The target was UDP-N-acetylmuramoyl-tripeptide--D-alanyl-D-alanine ligase from Candidatus Venteria ishoeyi, possibly a single domain of it. The site comprised a helix face, neighbouring strands and loops, including the N-terminal segment. All structures and binding effects described here were computed rather than measured.

Target sequence: MAGRLQAQAGLRNSRIFDDSYNANPGSLKAGLNVLANCPTPRRLVLGDMLELGEQAQELHAQVGQLAKQAGIERVLTLGELSLAATENFGSNAQHFSDKTALIAHLQQTLPENCQVLIKGSRGSAMEQVVRQLKIEPENG

Starting minibinder, 70 residues: MENYTLEELLSESKKLVEKLKKMGGMTEDELFNARAKIIYAASLGSREYAREVYDYLMEALEKAKEAAAQ

The two are predicted to dock like this:
């Protein structure tokens, strides 16, 4: 199964952790702990996690706080629920309502050697962001 | 399945990563990814994931020993 924290090569010698399949608080915290142990610069890219039920708003807010506490330098968010993460993270967070704009921003601004965690539920289609940042093998 | 606890699986996996590094049994990217999976398993508290990581590292060690015997 894809999304079990698969590391992929990306633009500007980045490493992209595709964690876009698992949409629960435990796997999110685990992904953040992995990212926190990576070299700088580091980015969290968060789409909406749609499988969280009544607690969804609170859990997205907690993601922002957890990322801040982990020392992650920048958070980018997409979707209605993930806005709460942006607000709780504070400065160096940026919210997008349009996936194309998010992708373009990342393509233009991703620093050299960046470690990127991409998280969201299956229904948020965040694998599209992964696809646009990774380096495809020529013969595959 | 072995009777190793979660803590034992994580500890043994860390030792396996260092052993594979010293003997050249994994590339630097493979070693980095293995360490990331150990952190992920520990954070989840999942004995099942920790066992999968441990088993993968044991298979890699066995392959590396076979290659060294050539």
């Amino acid at each position: 199964m894809a999304g079990r924290l698969q590391a992929q090569a990306g633009l500007r010698n980045s490493r992209i952790f595709d964690d876009s399949y698992n949409a629960n608080p435990g796997s999110l915290k685990a992904g953040l702990n992995v990212l926190a142990n990576c070299p700088t610069p580091r980015r969290l890219v968060l789409g909406d996690m749609l499988e969280l039920g009544e607690q969804a708003q609170e859990l997205h807010a907690q993601v922002g706080q957890l990322a801040k506490q982990a020392g992650i330098e920048r958070v980018l968010t997409l979707g209605e629920l993930s806005l709460a993460a942006t607000e709780n993270f504070g400065s160096n967070a940026q919210h997008f309502s349009d996936k194309t704009a998010l992708i373009a921003h990342l393509q233009q601004t991703l620093p050299e050697n960046c470690q990127v965690l991409i998280k969201g539920s299956r229904g948020s289609a965040m694998e599209q962001v992964v696809r646009q940042l990774k380096i495809e093998p020529e013969n595959g | 399945m072995e009777n190793y606890t979660l803590e034992e699986l994580l500890s043994e996996s860390k030792k396996l990563v260092e052993k594979l590094k010293k003997m050249g049994g994994m590339t630097e990217d493979e070693l980095f990814n293995a360490r990331a999976k150990i952190i992920y398993a520990a954070s989840l508290g999942s004995r099942e994931y920790a066992r999968e990581v441990y088993d993968y590292l044991m298979e890699a060690l066995e392959k590396a020993k076979e290659a060294a015997a050539q």

The binder initially engaged mainly through helix 2. Its Asp29 formed a salt bridge with target Arg15, and its Phe32 lay against target Arg15, Phe17 and Cys38. Binder Ile39, Tyr40, Ser43 and Leu44 covered the target helix between Gly26 and Asn37, while Tyr49, on helix 3, met target Arg4. Each mutant was compared with the parent sequence, meaning the best design up to that point.

With Phe32 to Arg, Leu44 to Ile and Glu52 to Tyr, the binder was predicted to bind far less readily. No reliable pose emerged. Arginine would have put a positive charge beside target Arg15 in place of a well-packed ring, a plausible but unisolated cause.

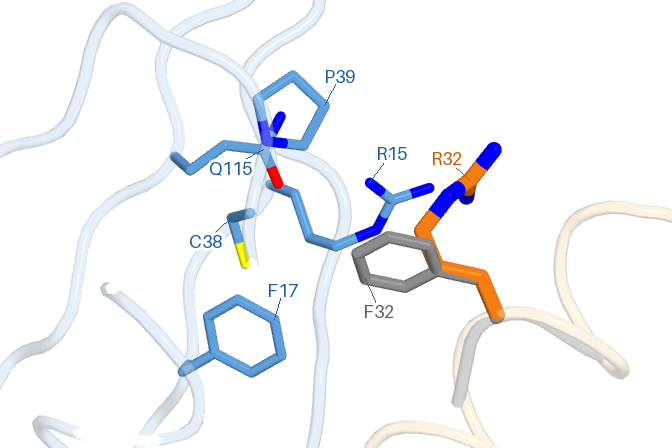
Phe32 to Arg, overlaid on the parent pose near target Arg15, Phe17 and Cys38, with the old side chain gray, the new one orange and target residues blue. Dashes in these pictures mark polar contacts in a single prediction; the description keeps to bonds found in a majority of the models.

Predicted binding, given Phe32 to Glu, Ile39 to Lys and Leu44 to Phe, dropped sharply. The mutant could not be placed with confidence. Two hydrophobic contact residues had become charged, and a bulkier ring may have crowded target Gly26 and Ala30.

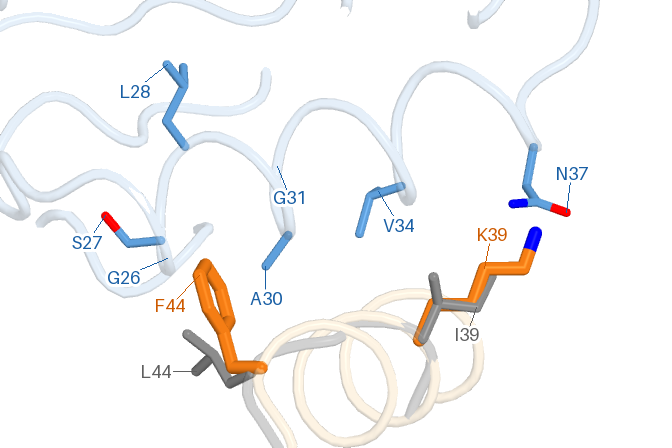
Leu44 to Phe and Ile39 to Lys, overlaid on the parent pose near target Gly26, Ala30, Val34 and Asn37.

For Ala36 to Asn, the finding was that computed binding improved. Alanine in helix 2 had only grazed target Leu5, Phe17 and Val34, whereas asparagine rested against the latter two, probably filling spare room. This mutant became the parent sequence.

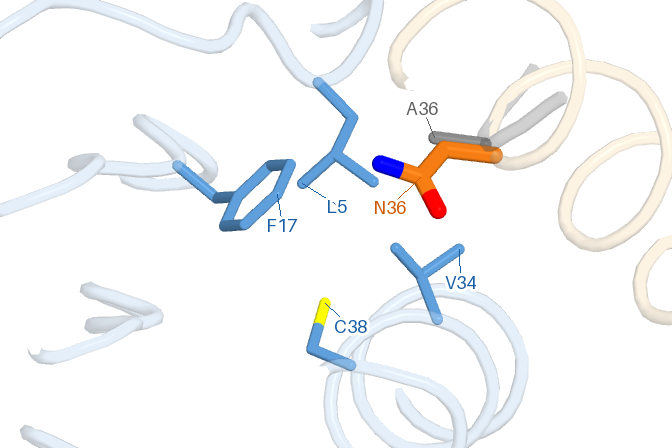
Ala36 to Asn beside target Leu5, Phe17 and Val34.

Ile39 to Val, Tyr40 to Met and Ser43 to Gly made predicted binding much weaker. The pose became uncertain. All three side chains had gripped the target helix, so shrinking them presumably cost packing, along with the serine's hydrogen bond to target Asn33.

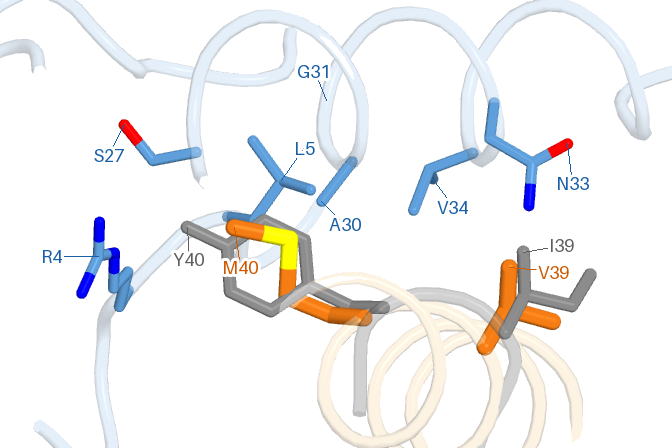
Tyr40 to Met and Ile39 to Val near target Leu5, Ala30, Asn33 and Val34.

The computed change in binding for Tyr40 to Pro was a large decrease. Tyrosine had covered target Leu5, Ala30, Gly31 and Val34, and proline yielded no dependable pose. Besides removing the ring, it lacked a backbone NH and may have distorted helix 2.

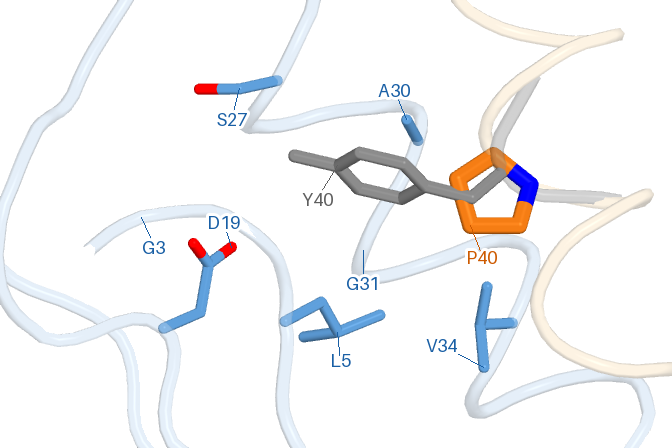
Tyr40 to Pro, overlaid on the parent pose near target Leu5, Ala30, Gly31 and Val34.

The Glu2 to Ser, Lys37 to Asn and Glu52 to Lys mutant showed much better predicted binding. Lys37 had made no lasting contact, but the new asparagine hydrogen-bonded to the backbone of target Ala2 and Leu5 and nestled against Gly3. Binder Asn33 gained a hydrogen bond to target Gln6, while binder Tyr49 and Tyr56 settled on target Gly3 and Ala2, respectively. Neither Ser2 nor Lys52 held a contact. A short amide, able to donate and accept hydrogen bonds, seemed suited to this loop backbone, although it was not tested alone. All three replacements were carried forward.

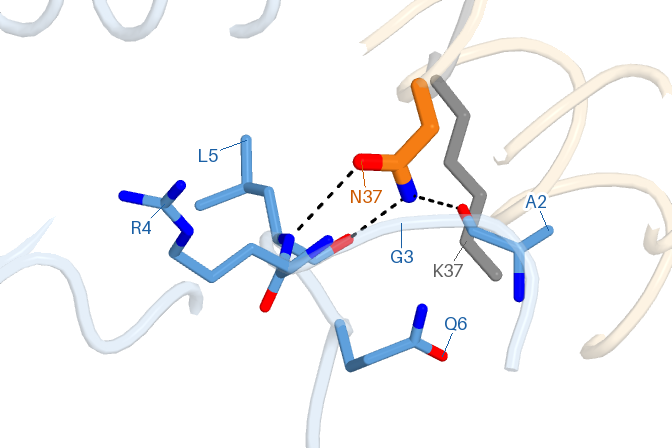
Lys37 to Asn beside target residues Ala2 through Gln6.

Carrying Phe32 to Glu, Ala34 to Trp and Asn36 to Leu, the binder was expected to bind far less readily. Of target Ala7, Arg15, Phe17 and Cys38, position 32 retained only Arg15. Trp34 found no stable partner, and binder Asn37 lost hold of target Ala2. Leu36 reached more target residues than asparagine had, apparently without compensating.

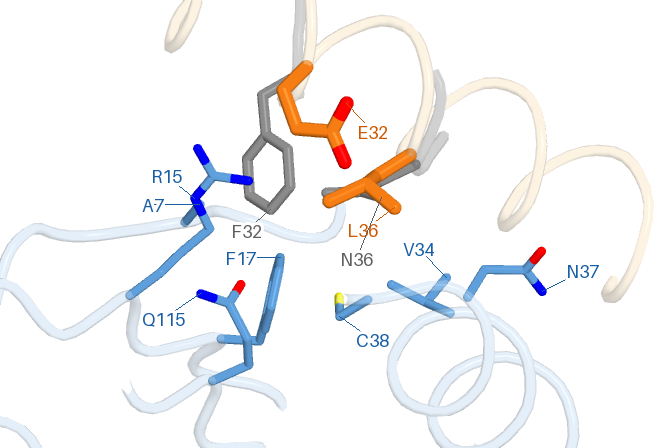
Asn36 to Leu and Phe32 to Glu near target Arg15, Phe17, Val34 and Cys38.

Modelled binding, given Met1 to Ser, Lys22 to Ala and Ala60 to Ser, rose. These positions, at the binder's N-terminus and in helices 1 and 3, had no persistent target contact before or after, so contacts did not explain the gain. The mutant became the parent sequence.

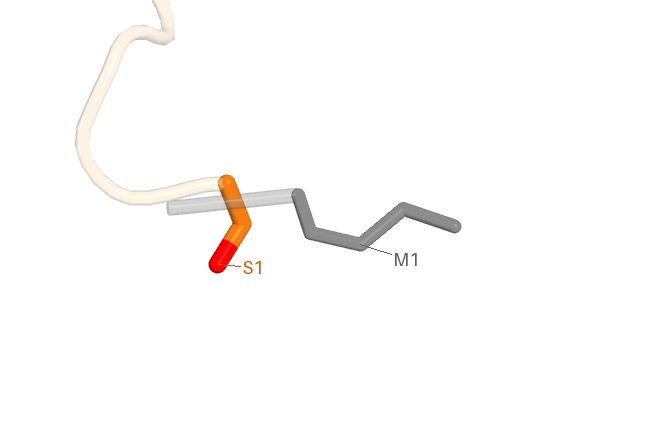
Met1 to Ser, with no target residue close enough to be drawn.

For Asn37 to Asp, Tyr40 to Lys and Tyr56 to Trp, predicted binding deteriorated greatly. Asp37 traded the backbone hydrogen bonds for a salt bridge with target Arg4. Lys40 bonded to the backbone of target Gly3 but abandoned the hydrophobic patch, and Trp56 shifted from target Ala2 to Arg4 while keeping Met1. The new polar contacts appeared to be poor substitutes.

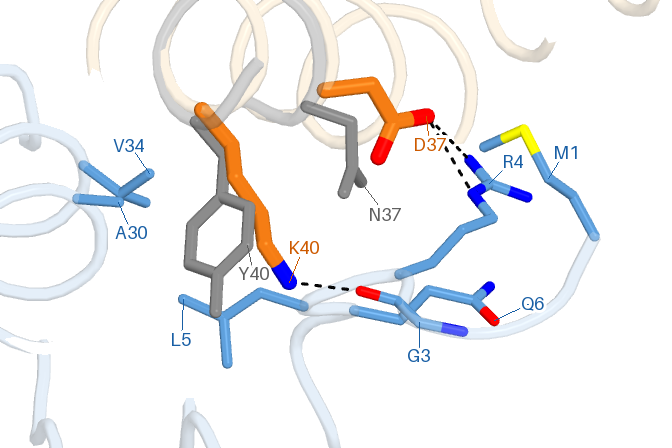
Tyr40 to Lys and Asn37 to Asp near target Gly3, Arg4, Leu5 and Val34.

Tyr49 to Trp, Val53 to Ala and Tyr56 to Glu made computed binding weaker. Trp49 still leaned on target Arg4 but lost the tyrosine's hydrogen bond to that backbone and its contact with Gly3. Ala53 held no contact, and Glu56 merely brushed target Met1. Binder Asn33 and Asn37 each lost a hydrogen bond, suggesting that helix 3 helped position the target loop.

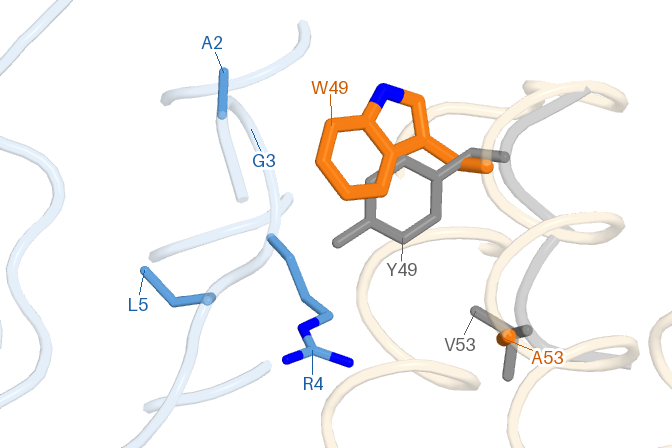
Tyr49 to Trp and Val53 to Ala beside target Ala2, Gly3 and Arg4.

The predicted change for Asn37 to Leu, Leu44 to Ser and Val53 to Phe was a steep decrease in binding. Leucine resembled asparagine in size, but its side chain could not hydrogen-bond and scarcely met target Ala2 and Leu5. Ser44 only skimmed target Gly26 and Ala30, and Phe53 found no partner.

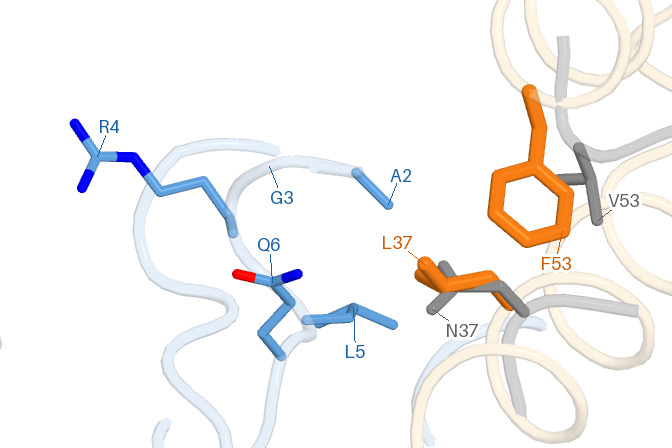
Asn37 to Leu and Val53 to Phe near target Ala2, Gly3 and Leu5.

The Asn37 to Met, Ile39 to Glu and Tyr56 to Leu mutant showed far poorer modelled binding. Met37 and Leu56 both let go of the target's N-terminal loop. Glu39 kept target Val34 but lost target Asn33 and Asn37, so the grip probably loosened in two regions.

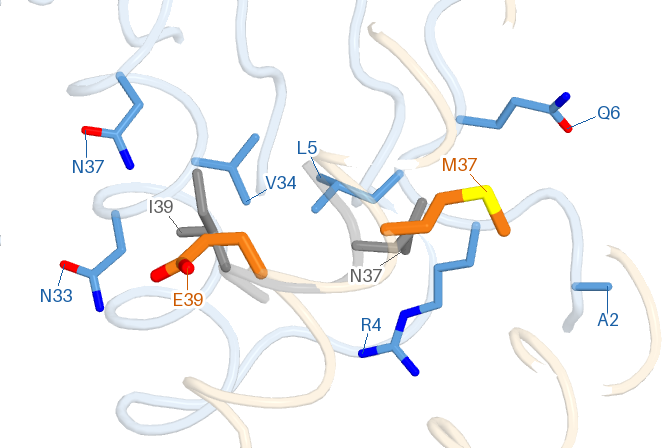
Asn37 to Met and Ile39 to Glu near target Ala2, Leu5, Asn33 and Val34.

With Asn37 to Arg, Leu44 to Ala and Val53 to Asn, the binder was predicted to engage far less readily. Arg37 hydrogen-bonded to the backbone of target Met1 instead of Ala2 and Leu5, perhaps being too long for the original arrangement. Ala44 hardly reached target Ala30, and Asn53 only grazed target Met1.

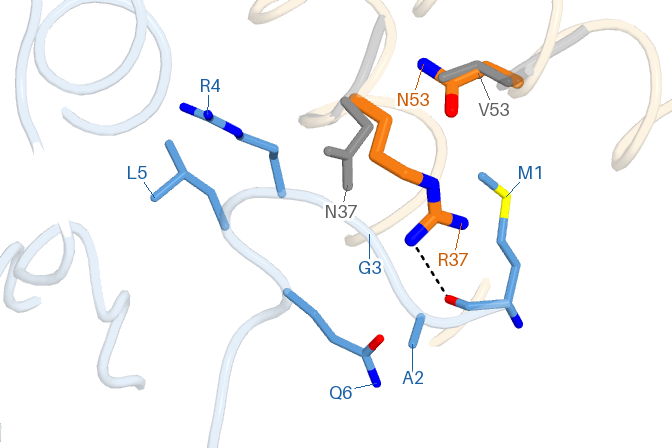
Asn37 to Arg and Val53 to Asn beside target residues Met1 through Gln6.

Expected binding, given Asn33 to Tyr, dropped a long way. Asparagine had hydrogen-bonded to target Gln6 and the Ala7 backbone. Tyrosine instead lay against target Met1, Leu5 and Gln6 and bonded to the Gly3 backbone. Binder Phe32, Asn36 and Asn37 each lost a contact, suggesting that the large ring disturbed the surrounding fit.

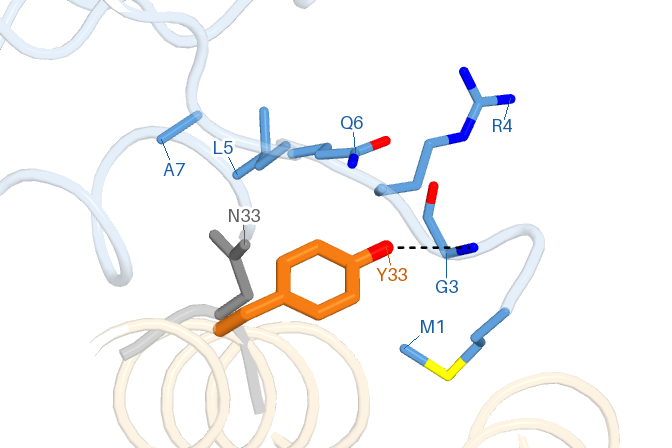
Asn33 to Tyr among target Met1, Gly3, Leu5, Gln6 and Ala7.

For Phe32 to Leu, Tyr49 to Arg and Tyr56 to Phe, computed binding deteriorated markedly. Leu32, though hydrophobic, kept only target Arg15. Arg49 brought a like charge close to target Arg4, probably repelling it, and Phe56 retained target Met1 but lost Ala2.

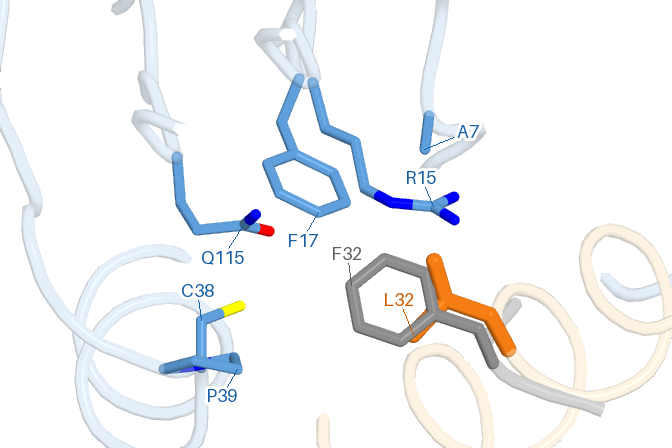
Phe32 to Leu near target Ala7, Arg15, Phe17 and Cys38.

Asp29 to Pro, Asn33 to Glu and Asn37 to Arg made predicted binding much weaker. Proline gave up the salt bridge with target Arg15, and Glu33 kept the bond to the target Ala7 backbone but lost Gln6. Arg37 moved to target Met1 and the Arg4 backbone, while binder Tyr49 lost its own bond to that backbone.

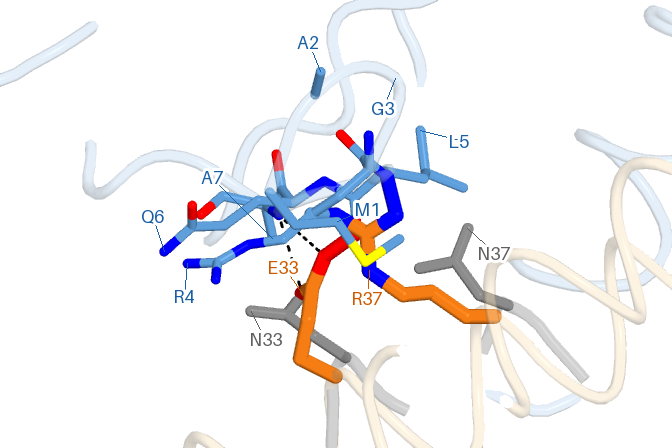
Asn37 to Arg and Asn33 to Glu beside target residues Met1 through Ala7.

The best design combined Met1 to Ser, Glu2 to Ser, Lys22 to Ala, Ala36 to Asn, Lys37 to Asn, Glu52 to Lys and Ala60 to Ser. It had a confidently modelled interface and was predicted to bind far better than the starting design.

Final sequence: SSNYTLEELLSESKKLVEKLKAMGGMTEDELFNARNNIIYAASLGSREYARKVYDYLMESLEKAKEAAAQ

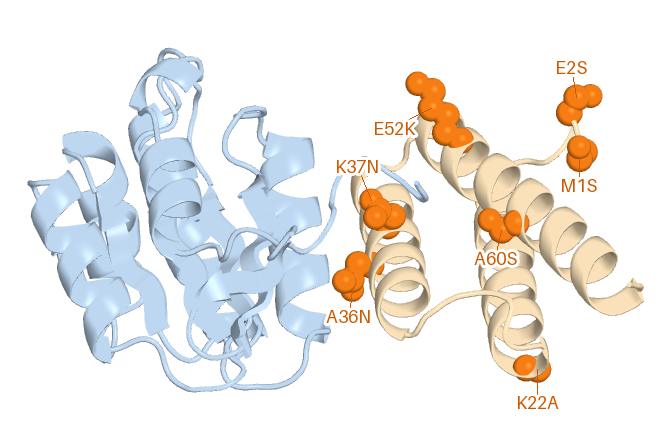
The final complex, with the target pale blue, the binder pale orange and side chains differing from the start as orange spheres.

For this target, the predictions favored aromatic rings at binder position 32, against target Arg15, Phe17 and Cys38, and at position 40, over target Leu5, Ala30, Gly31 and Val34. Binder Ile39, Ser43 and Leu44 completed the cover of the target helix, Asn36 fitted beside target Phe17 and Val34, and Asp29 paired with target Arg15. The target's N-terminal loop was best held by short amides at binder positions 33 and 37, supported by tyrosines at 49 and 56.

The predictions disfavored proline at binder position 40, a bulky ring at 33, and longer, nonpolar or charged substitutes at 37. They also argued against charges at 32, 39 and 40, or a positive charge at 49. Only positions 33, 36 and 40 were changed singly, so the other preferences remained inferences from contacts and combined replacements.